Side-chain swaps in a minibinder against an HTH merR-type domain-containing protein

The starting design is a helical minibinder of 74 residues, aimed at an HTH merR-type domain-containing protein.

Target: MKKTTLSNSYNDFLSQVKVGIREVSDMTGISVRQLRYWEEKKIITSVDPNSAIRKFTLADIKKAILIKELIDDGYSLDGAAAKVEKRLKNINSLMDLIDLKLIEQ

Starting design: MFRRAFDRDLEITEELFVAGLRLADPEEREEVRRQYREWRRRRREARASGDLERSLAALIPDPDEFVELIAELL

This is the structural model for those sequences.
Amino acid sequence: MKKTTLSNSYNDFLSQVKVGIREVSDMTGISVRQLRYWEEKKIITSVDPNSAIRKFTLADIKKAILIKELIDDGYSLDGAAAKVEKRLKNINSLMDLIDLKLIEQ
Amino acid sequence: MFRRAFDRDLEITEELFVAGLRLADPEEREEVRRQYREWRRRRREARASGDLERSLAALIPDPDEFVELIAELL
Repeated sequence: MKKTTLSNSYNDFLSQVKVGIREVSDMTGISVRQLRYWEEKKIITSVDPNSAIRKFTLADIKKAILIKELIDDGYSLDGAAAKVEKRLKNINSLMDLIDLKLIEQ
Repeated sequence: MFRRAFDRDLEITEELFVAGLRLADPEEREEVRRQYREWRRRRREARASGDLERSLAALIPDPDEFVELIAELL
């Protein structure tokens, strides 16, 4: 395969910028305490868990925003996380299908 | 008004790009802009090819069900 898939380019953009947990909290409205709990549960994952300074990608922030929206709608944390994970996987699959359609043209 | 998961994902991604430019170190900014231009280009191409997607999205209220349906058609 000689071309980067749309899925790879899409994820590369979201992985490029990394921010600290306070910036994630400011951007999402989720408290630092809640974000640490979500990290402990593996819902979000810092880039280097061994570092004293925890950094998160924009992809993690997008996931956190979507999970918070479902929690505000009444989902449990685990239910919201599972639903968001499935949603993001399905969107990536759609982006791959669109990419294949563009190549066939 | 019902919001599609695909459109919501694109809205959040655009907002994160703007925030990412403000937060990126100077050395990272050129790469973030380059990746954003590539994402914008892929988004325009996806929209140009998206007449089928748009038609199906209007018929399906659950965003997760919509994406699964599109995958099954192709």

The binder's first helix lies along the target's Phe13, Leu58, Lys62 and Ile91. Its second helix runs past the target's Tyr10 and Phe13, and its last reaches Asn90 and Leu94. All structures and binding effects here are computed, and none is measured. Each trial swaps binder residues in the reference, the leading design so far.

1. L23E and E68D alter Leu23, which rests on the target's Val19, and Glu68, which grazes its Lys86 and Asn90. The predicted effect is negative, and no reliable pose emerges. A carboxylate may suit the nonpolar Val19 poorly, though neither swap is isolated.

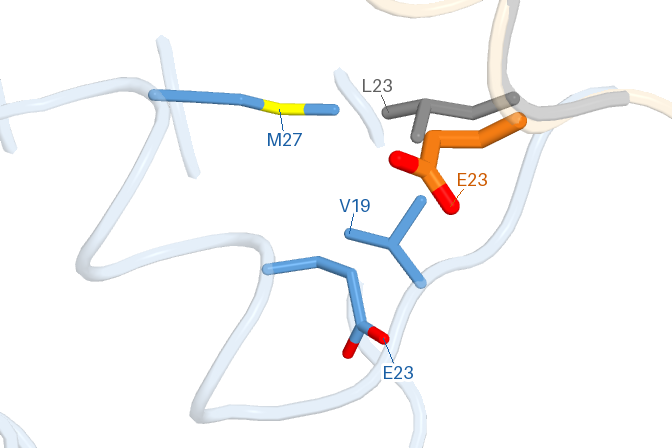
L23E beside target Val19, Glu23 and Met27, with the old side chain gray, the new one orange and the target's residues blue. In every panel, a dashed line is a polar contact in that particular model; the description keeps to bonds found in a majority of the models.

2. L23Y and Y36K replace the leucine on the target's Val19 and the tyrosine on its Phe13. The pair is inferior by the score, with an uncertain placement. Losing an aromatic partner for Phe13 could contribute, as could extra bulk at position 23.

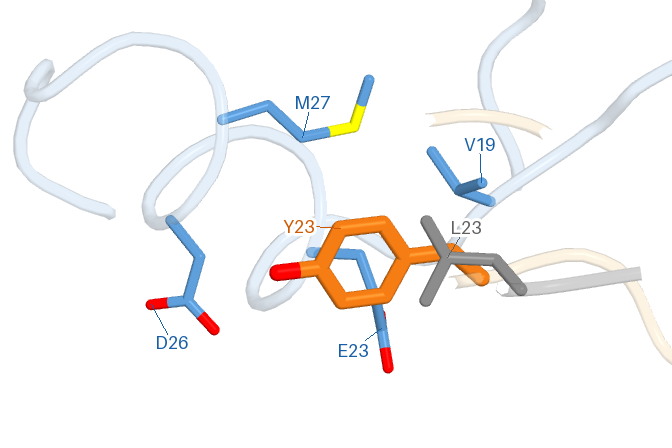
L23Y beside target Val19, Glu23, Asp26 and Met27.

3. G20F puts a ring on Gly20, which just brushes the target's Val17 and Leu58. Predicted affinity falls sharply, and the binder finds no dependable position. The helix probably passes too close to the target here for a large side chain.

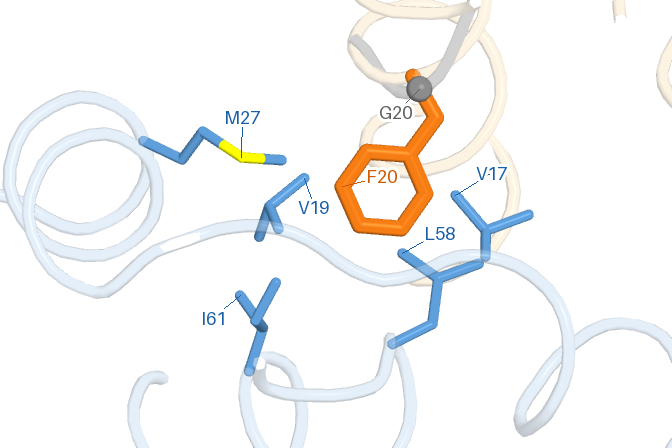
G20F among target Val17, Val19, Met27, Leu58 and Ile61.

4. D9Q and F17L change Asp9 and Phe17. The aspartate hydrogen-bonds to the target's Tyr10, forms a salt bridge with Lys62 and touches Ile91, while the phenylalanine meets its Phe13. The combination is predicted to be very damaging and leaves the pose unresolved. Either the lost charge or the lost ring could be responsible.

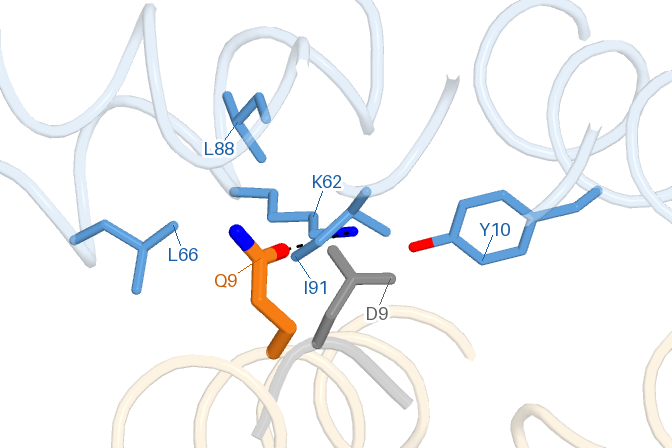
D9Q near target Tyr10, Lys62 and Ile91.

5. A5W and D9L enlarge Ala5, which sits against the target's Arg87, and make Asp9 nonpolar. The result is far inferior by the score, with no trustworthy complex. Leucine cannot keep the polar bonds to the target's Tyr10 and Lys62, and tryptophan may add crowding.

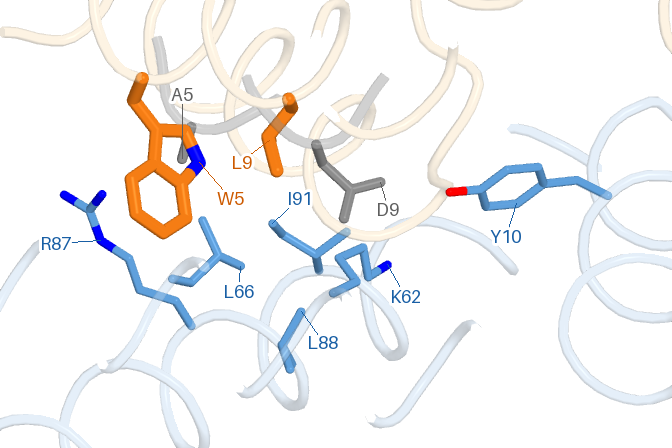
D9L and A5W near target Tyr10, Lys62, Arg87 and Ile91.

6. L16V and S49L affect Leu16, nestled against the target's Leu58, Ile61 and Lys62, and Ser49, which skims its Ile98 and Leu102. The predicted effect is strongly negative, and the placement is unclear. Valine may be too short, although the swaps cannot be separated here.

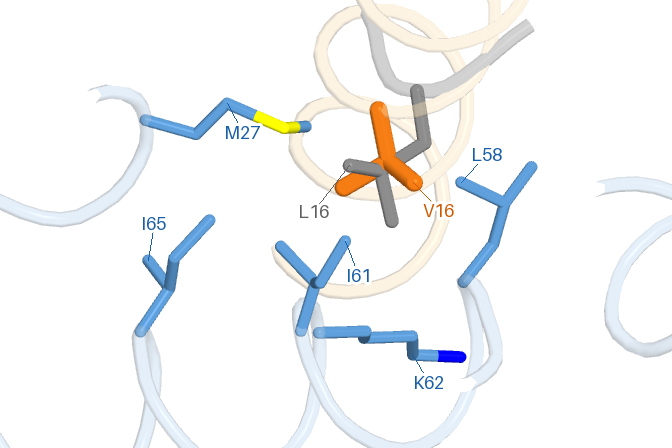
L16V facing target Leu58, Ile61, Lys62 and Ile65.

7. D9E alone lengthens the acid that bonds to the target's Tyr10 and Lys62. Predicted affinity falls steeply, without a credible pose. Since the charge is preserved, the site seems to need aspartate's shorter reach.

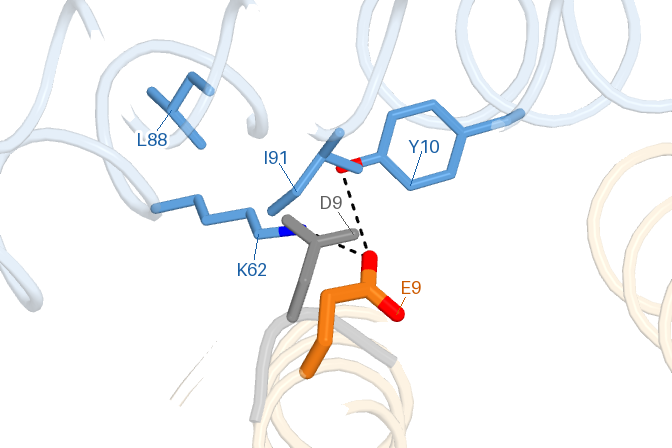
D9E near target Tyr10, Lys62 and Ile91.

8. D9E and I12T pair that longer acid with a change to Ile12, which lies on the target's Lys62, Ile65 and Leu66. This is predicted to be highly damaging, and no settled pose appears. D9E does similar harm alone, so threonine's effect is unknown.

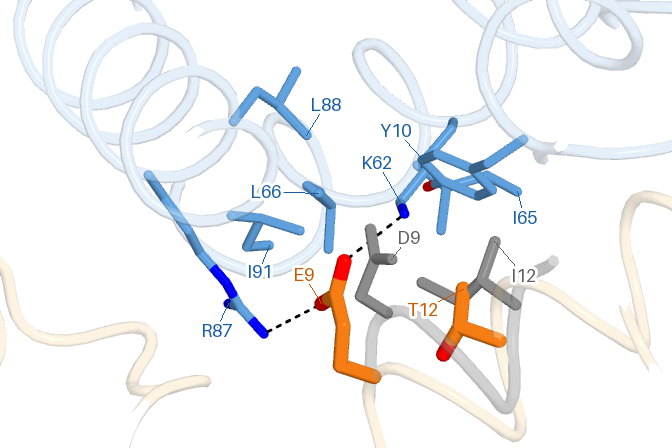
D9E and I12T near target Tyr10, Lys62, Ile65 and Leu66.

9. W39Y exchanges the tryptophan lying against the target's Tyr10. The design is far superior by the score and becomes the reference. Tyr39 touches the target's Leu6, Ser9 and Tyr10 and makes a backbone hydrogen bond with Ser9, suggesting that a smaller ring with a polar tip fits better. Elsewhere, binder Phe2 and Ala19 gain the target's Asn90 and Met27, respectively, while binder Arg42 loses its salt bridge to Asp99.

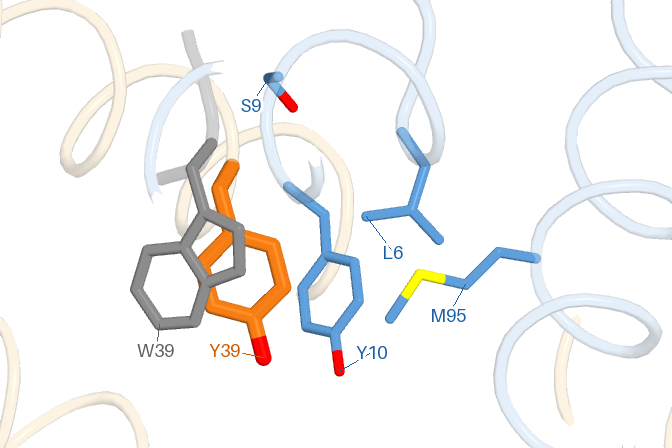
W39Y beside target Leu6, Ser9, Tyr10 and Met95.

10. D9L and Y39W remove the acid bonded to the target's Tyr10 and Lys62 and restore tryptophan where tyrosine meets its Leu6, Ser9 and Tyr10. Predicted affinity falls a long way, and the pose becomes unreliable. Undoing the previous gain and losing the salt bridge probably both matter.

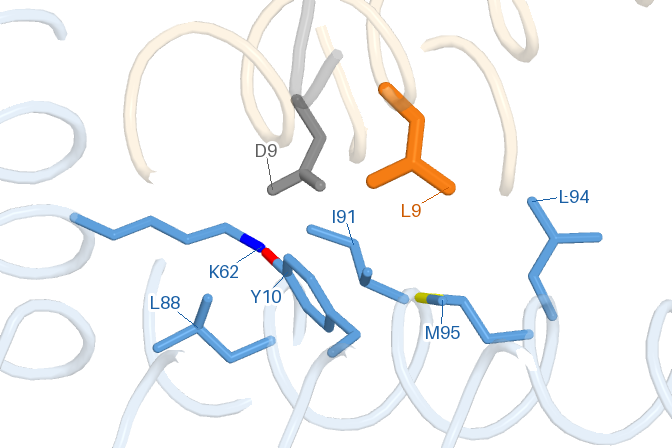
D9L near target Tyr10, Lys62 and Ile91.

11. L23F makes the residue on the target's Val19 aromatic. The predicted effect is negative. Phe23 also reaches the target's Glu23 and Met27, but binder Ala5 leaves Arg87. The larger ring may shift the first helix, so wider local contact need not mean a better fit.

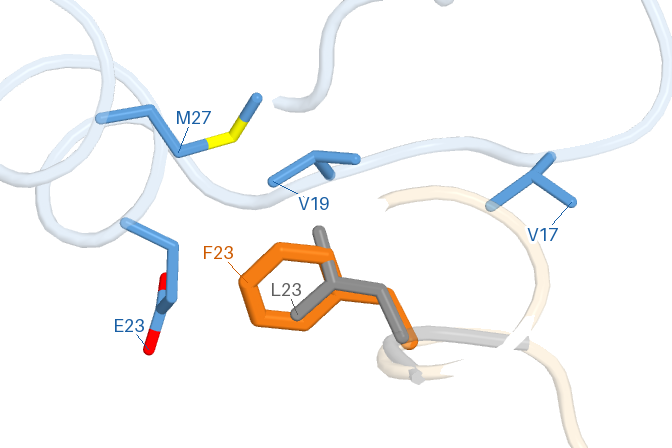
L23F beside target Val19, Glu23 and Met27.

12. Q35S and R42L shorten Gln35, which touches the target's Asp12 and Phe13 and hydrogen-bonds to Gln16, and replace Arg42, which hydrogen-bonds to its Thr4 and touches Leu6. The pair is predicted to be advantageous and is carried forward. Ser35 stays on Asp12 and Phe13, Leu42 covers Thr4, Thr5 and Leu6, and binder Leu16 gains Phe13. Nonpolar packing may outweigh the lost hydrogen bonds, but neither swap can be credited alone.

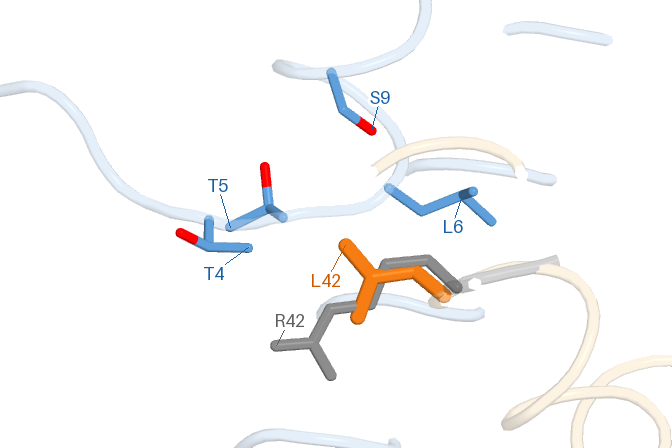
R42L beside target Thr4, Thr5, Leu6 and Ser9.

13. Y39F removes the hydroxyl from the ring against the target's Leu6, Ser9 and Tyr10. It is far inferior by the score. Phe39 keeps those neighbours and adds Met95, but the hydrogen bond with Ser9 disappears. With tryptophan also inferior, both tyrosine's size and its hydroxyl appear to matter.

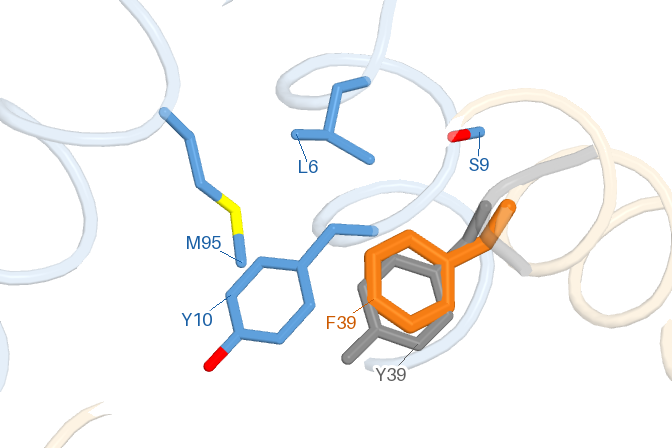
Y39F beside target Leu6, Ser9, Tyr10 and Met95.

14. E28Q and L59M neutralize Glu28, at the fringe of the target's Gln16, Val17 and Lys18, and replace Leu59, which lies on its Ser93, Leu94 and Leu97. Predicted affinity rises, and both swaps enter the reference. Gln28 hydrogen-bonds to the backbone of Gln16, while Met59 trades Leu97 for Asn90. The amide's ability to donate a hydrogen bond or methionine's flexibility could explain the gain.

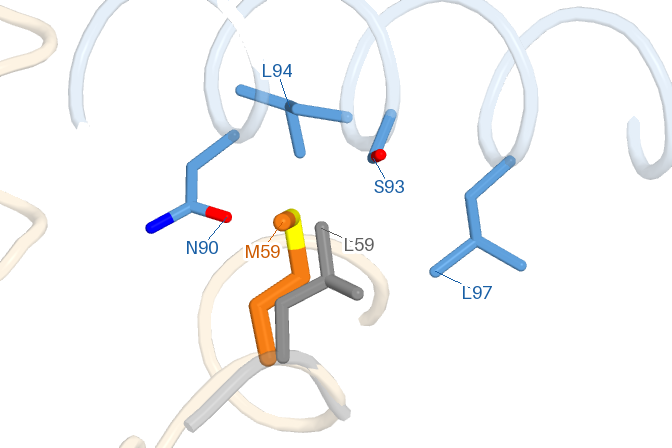
L59M beside target Asn90, Ser93, Leu94 and Leu97.

15. L16V, now alone, shortens the leucine among the target's Phe13, Leu58, Ile61 and Lys62. It is predicted to be severely damaging. Val16 retains only Leu58 and Lys62, and binder Phe2 comes away from the target's Asn90, Ile91 and Leu94. An underfilled hydrophobic site may unsettle the whole helix.

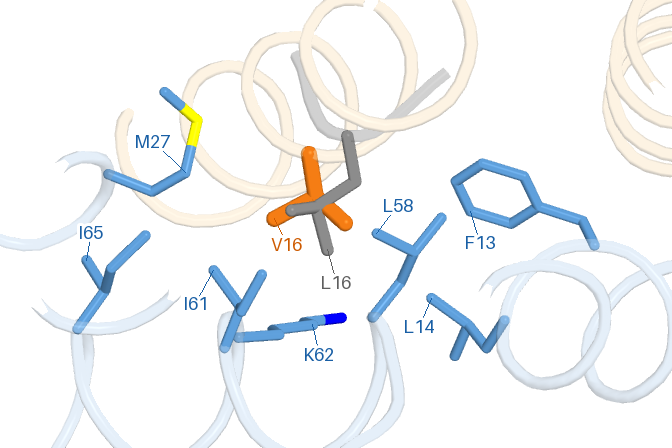
L16V among target Phe13, Leu58, Ile61 and Lys62.

16. I12V and I60P trim Ile12, on the target's Lys62, Ile65 and Leu66, and replace Ile60, a loop residue with no lasting target contact. The pair is predicted to be tolerated, leaving the reference unchanged. Val12 gives up Leu66, Pro60 stays clear, and binder Gln28 loses its hydrogen bond. The remaining nonpolar contact at position 12 seems sufficient.

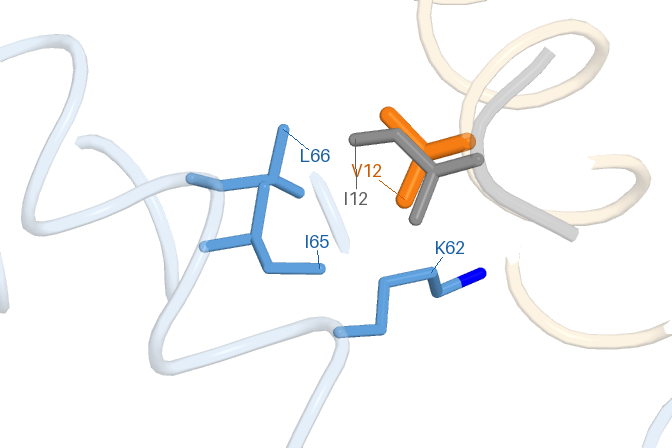
I12V beside target Lys62, Ile65 and Leu66.

17. A19P and S55A change Ala19, against the target's Met27, and Ser55, against its Leu97. The predicted effect is neutral, and neither is kept. Pro19 still meets Met27 and Ala55 adds Ile98, while binder Leu16 loses the target's Phe13 and Ile61. Gains and losses may cancel.

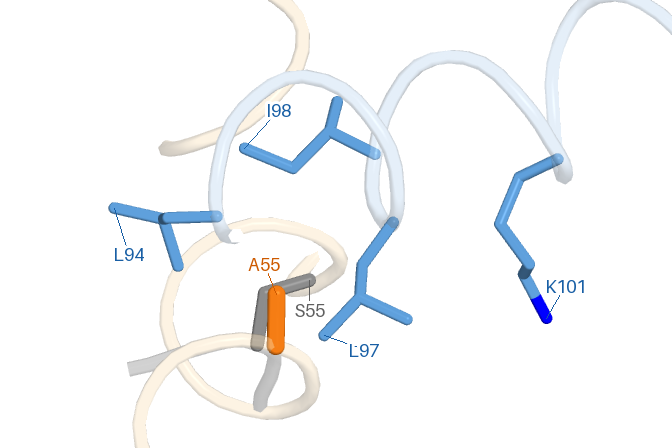
S55A beside target Leu94, Leu97, Ile98 and Lys101.

18. L16A and E68R cut back the leucine on the target's Phe13, Leu58, Ile61 and Lys62 and reverse the charge of Glu68, which grazes its Tyr75 and Lys83. Predicted affinity falls heavily. Ala16 hardly reaches the target, and Arg68 makes no stable contact. This echoes L16V, though the charge reversal may contribute.

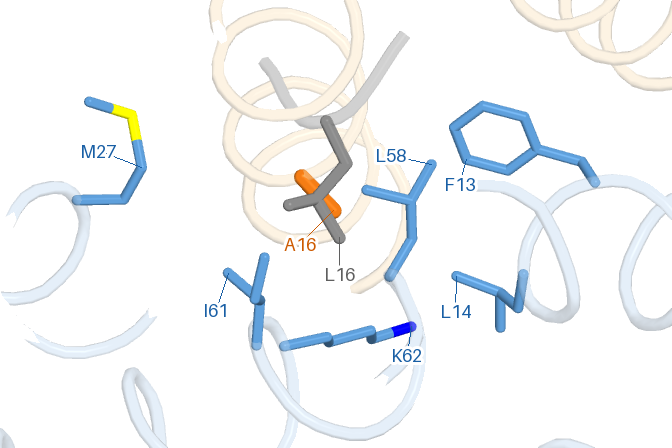
L16A among target Phe13, Leu58, Ile61 and Lys62.

19. D51A removes the acid touching the target's Lys101. The design is about equal by the score, so the reference stands. Ala51 touches the target's Leu102, and binder Arg54 takes up Lys101, suggesting that this charge adds little.

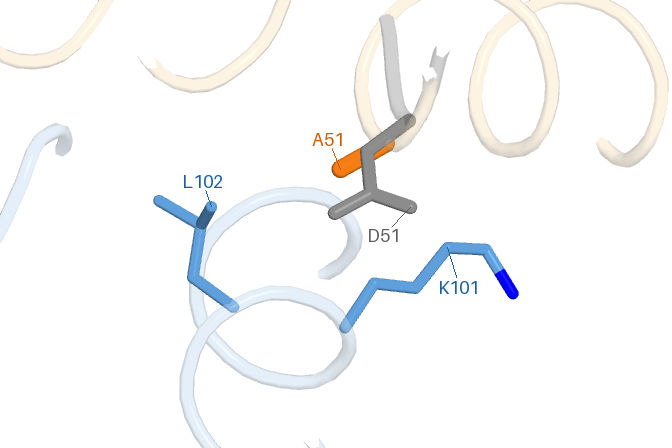
D51A beside target Lys101 and Leu102.

The best design overall is the reference from trial 14, carrying E28Q, Q35S, W39Y, R42L and L59M. It is far superior to the start by the score, and its interface is predicted with confidence.

Final design: MFRRAFDRDLEITEELFVAGLRLADPEQREEVRRSYREYRRLRREARASGDLERSLAAMIPDPDEFVELIAELL

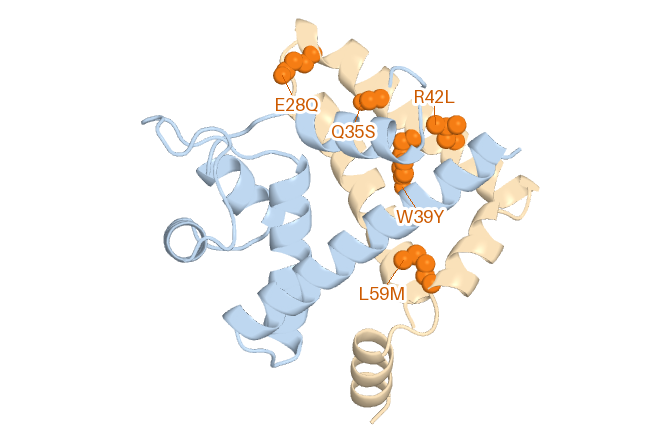
The final complex, with the target pale blue, the binder pale orange and side chains that differ from the start as orange spheres.

Against this target, the predictions favor three binder anchors. Position 9 wants a short acid, aspartate, for the target's Tyr10 and Lys62. Position 16 wants leucine's reach toward its Phe13, Leu58 and Ile61. Position 39 wants tyrosine, packing on its Leu6 and Tyr10 and hydrogen-bonding with Ser9.

Around these, the predictions favor Ser35 with Leu42 and Gln28 with Met59, each supported only as a pair. Binder Phe17 and Tyr36 flank the target's Phe13, and Phe2 and Phe6 cover its Ile91 and Leu94, though none of these rings is tested alone. Binder positions 12, 19, 51, 55 and 60 appear to allow the changes tried. The predictions argue against bulk at 20, a ring at 23, a smaller residue at 16, a longer or uncharged one at 9, and phenylalanine or tryptophan at 39.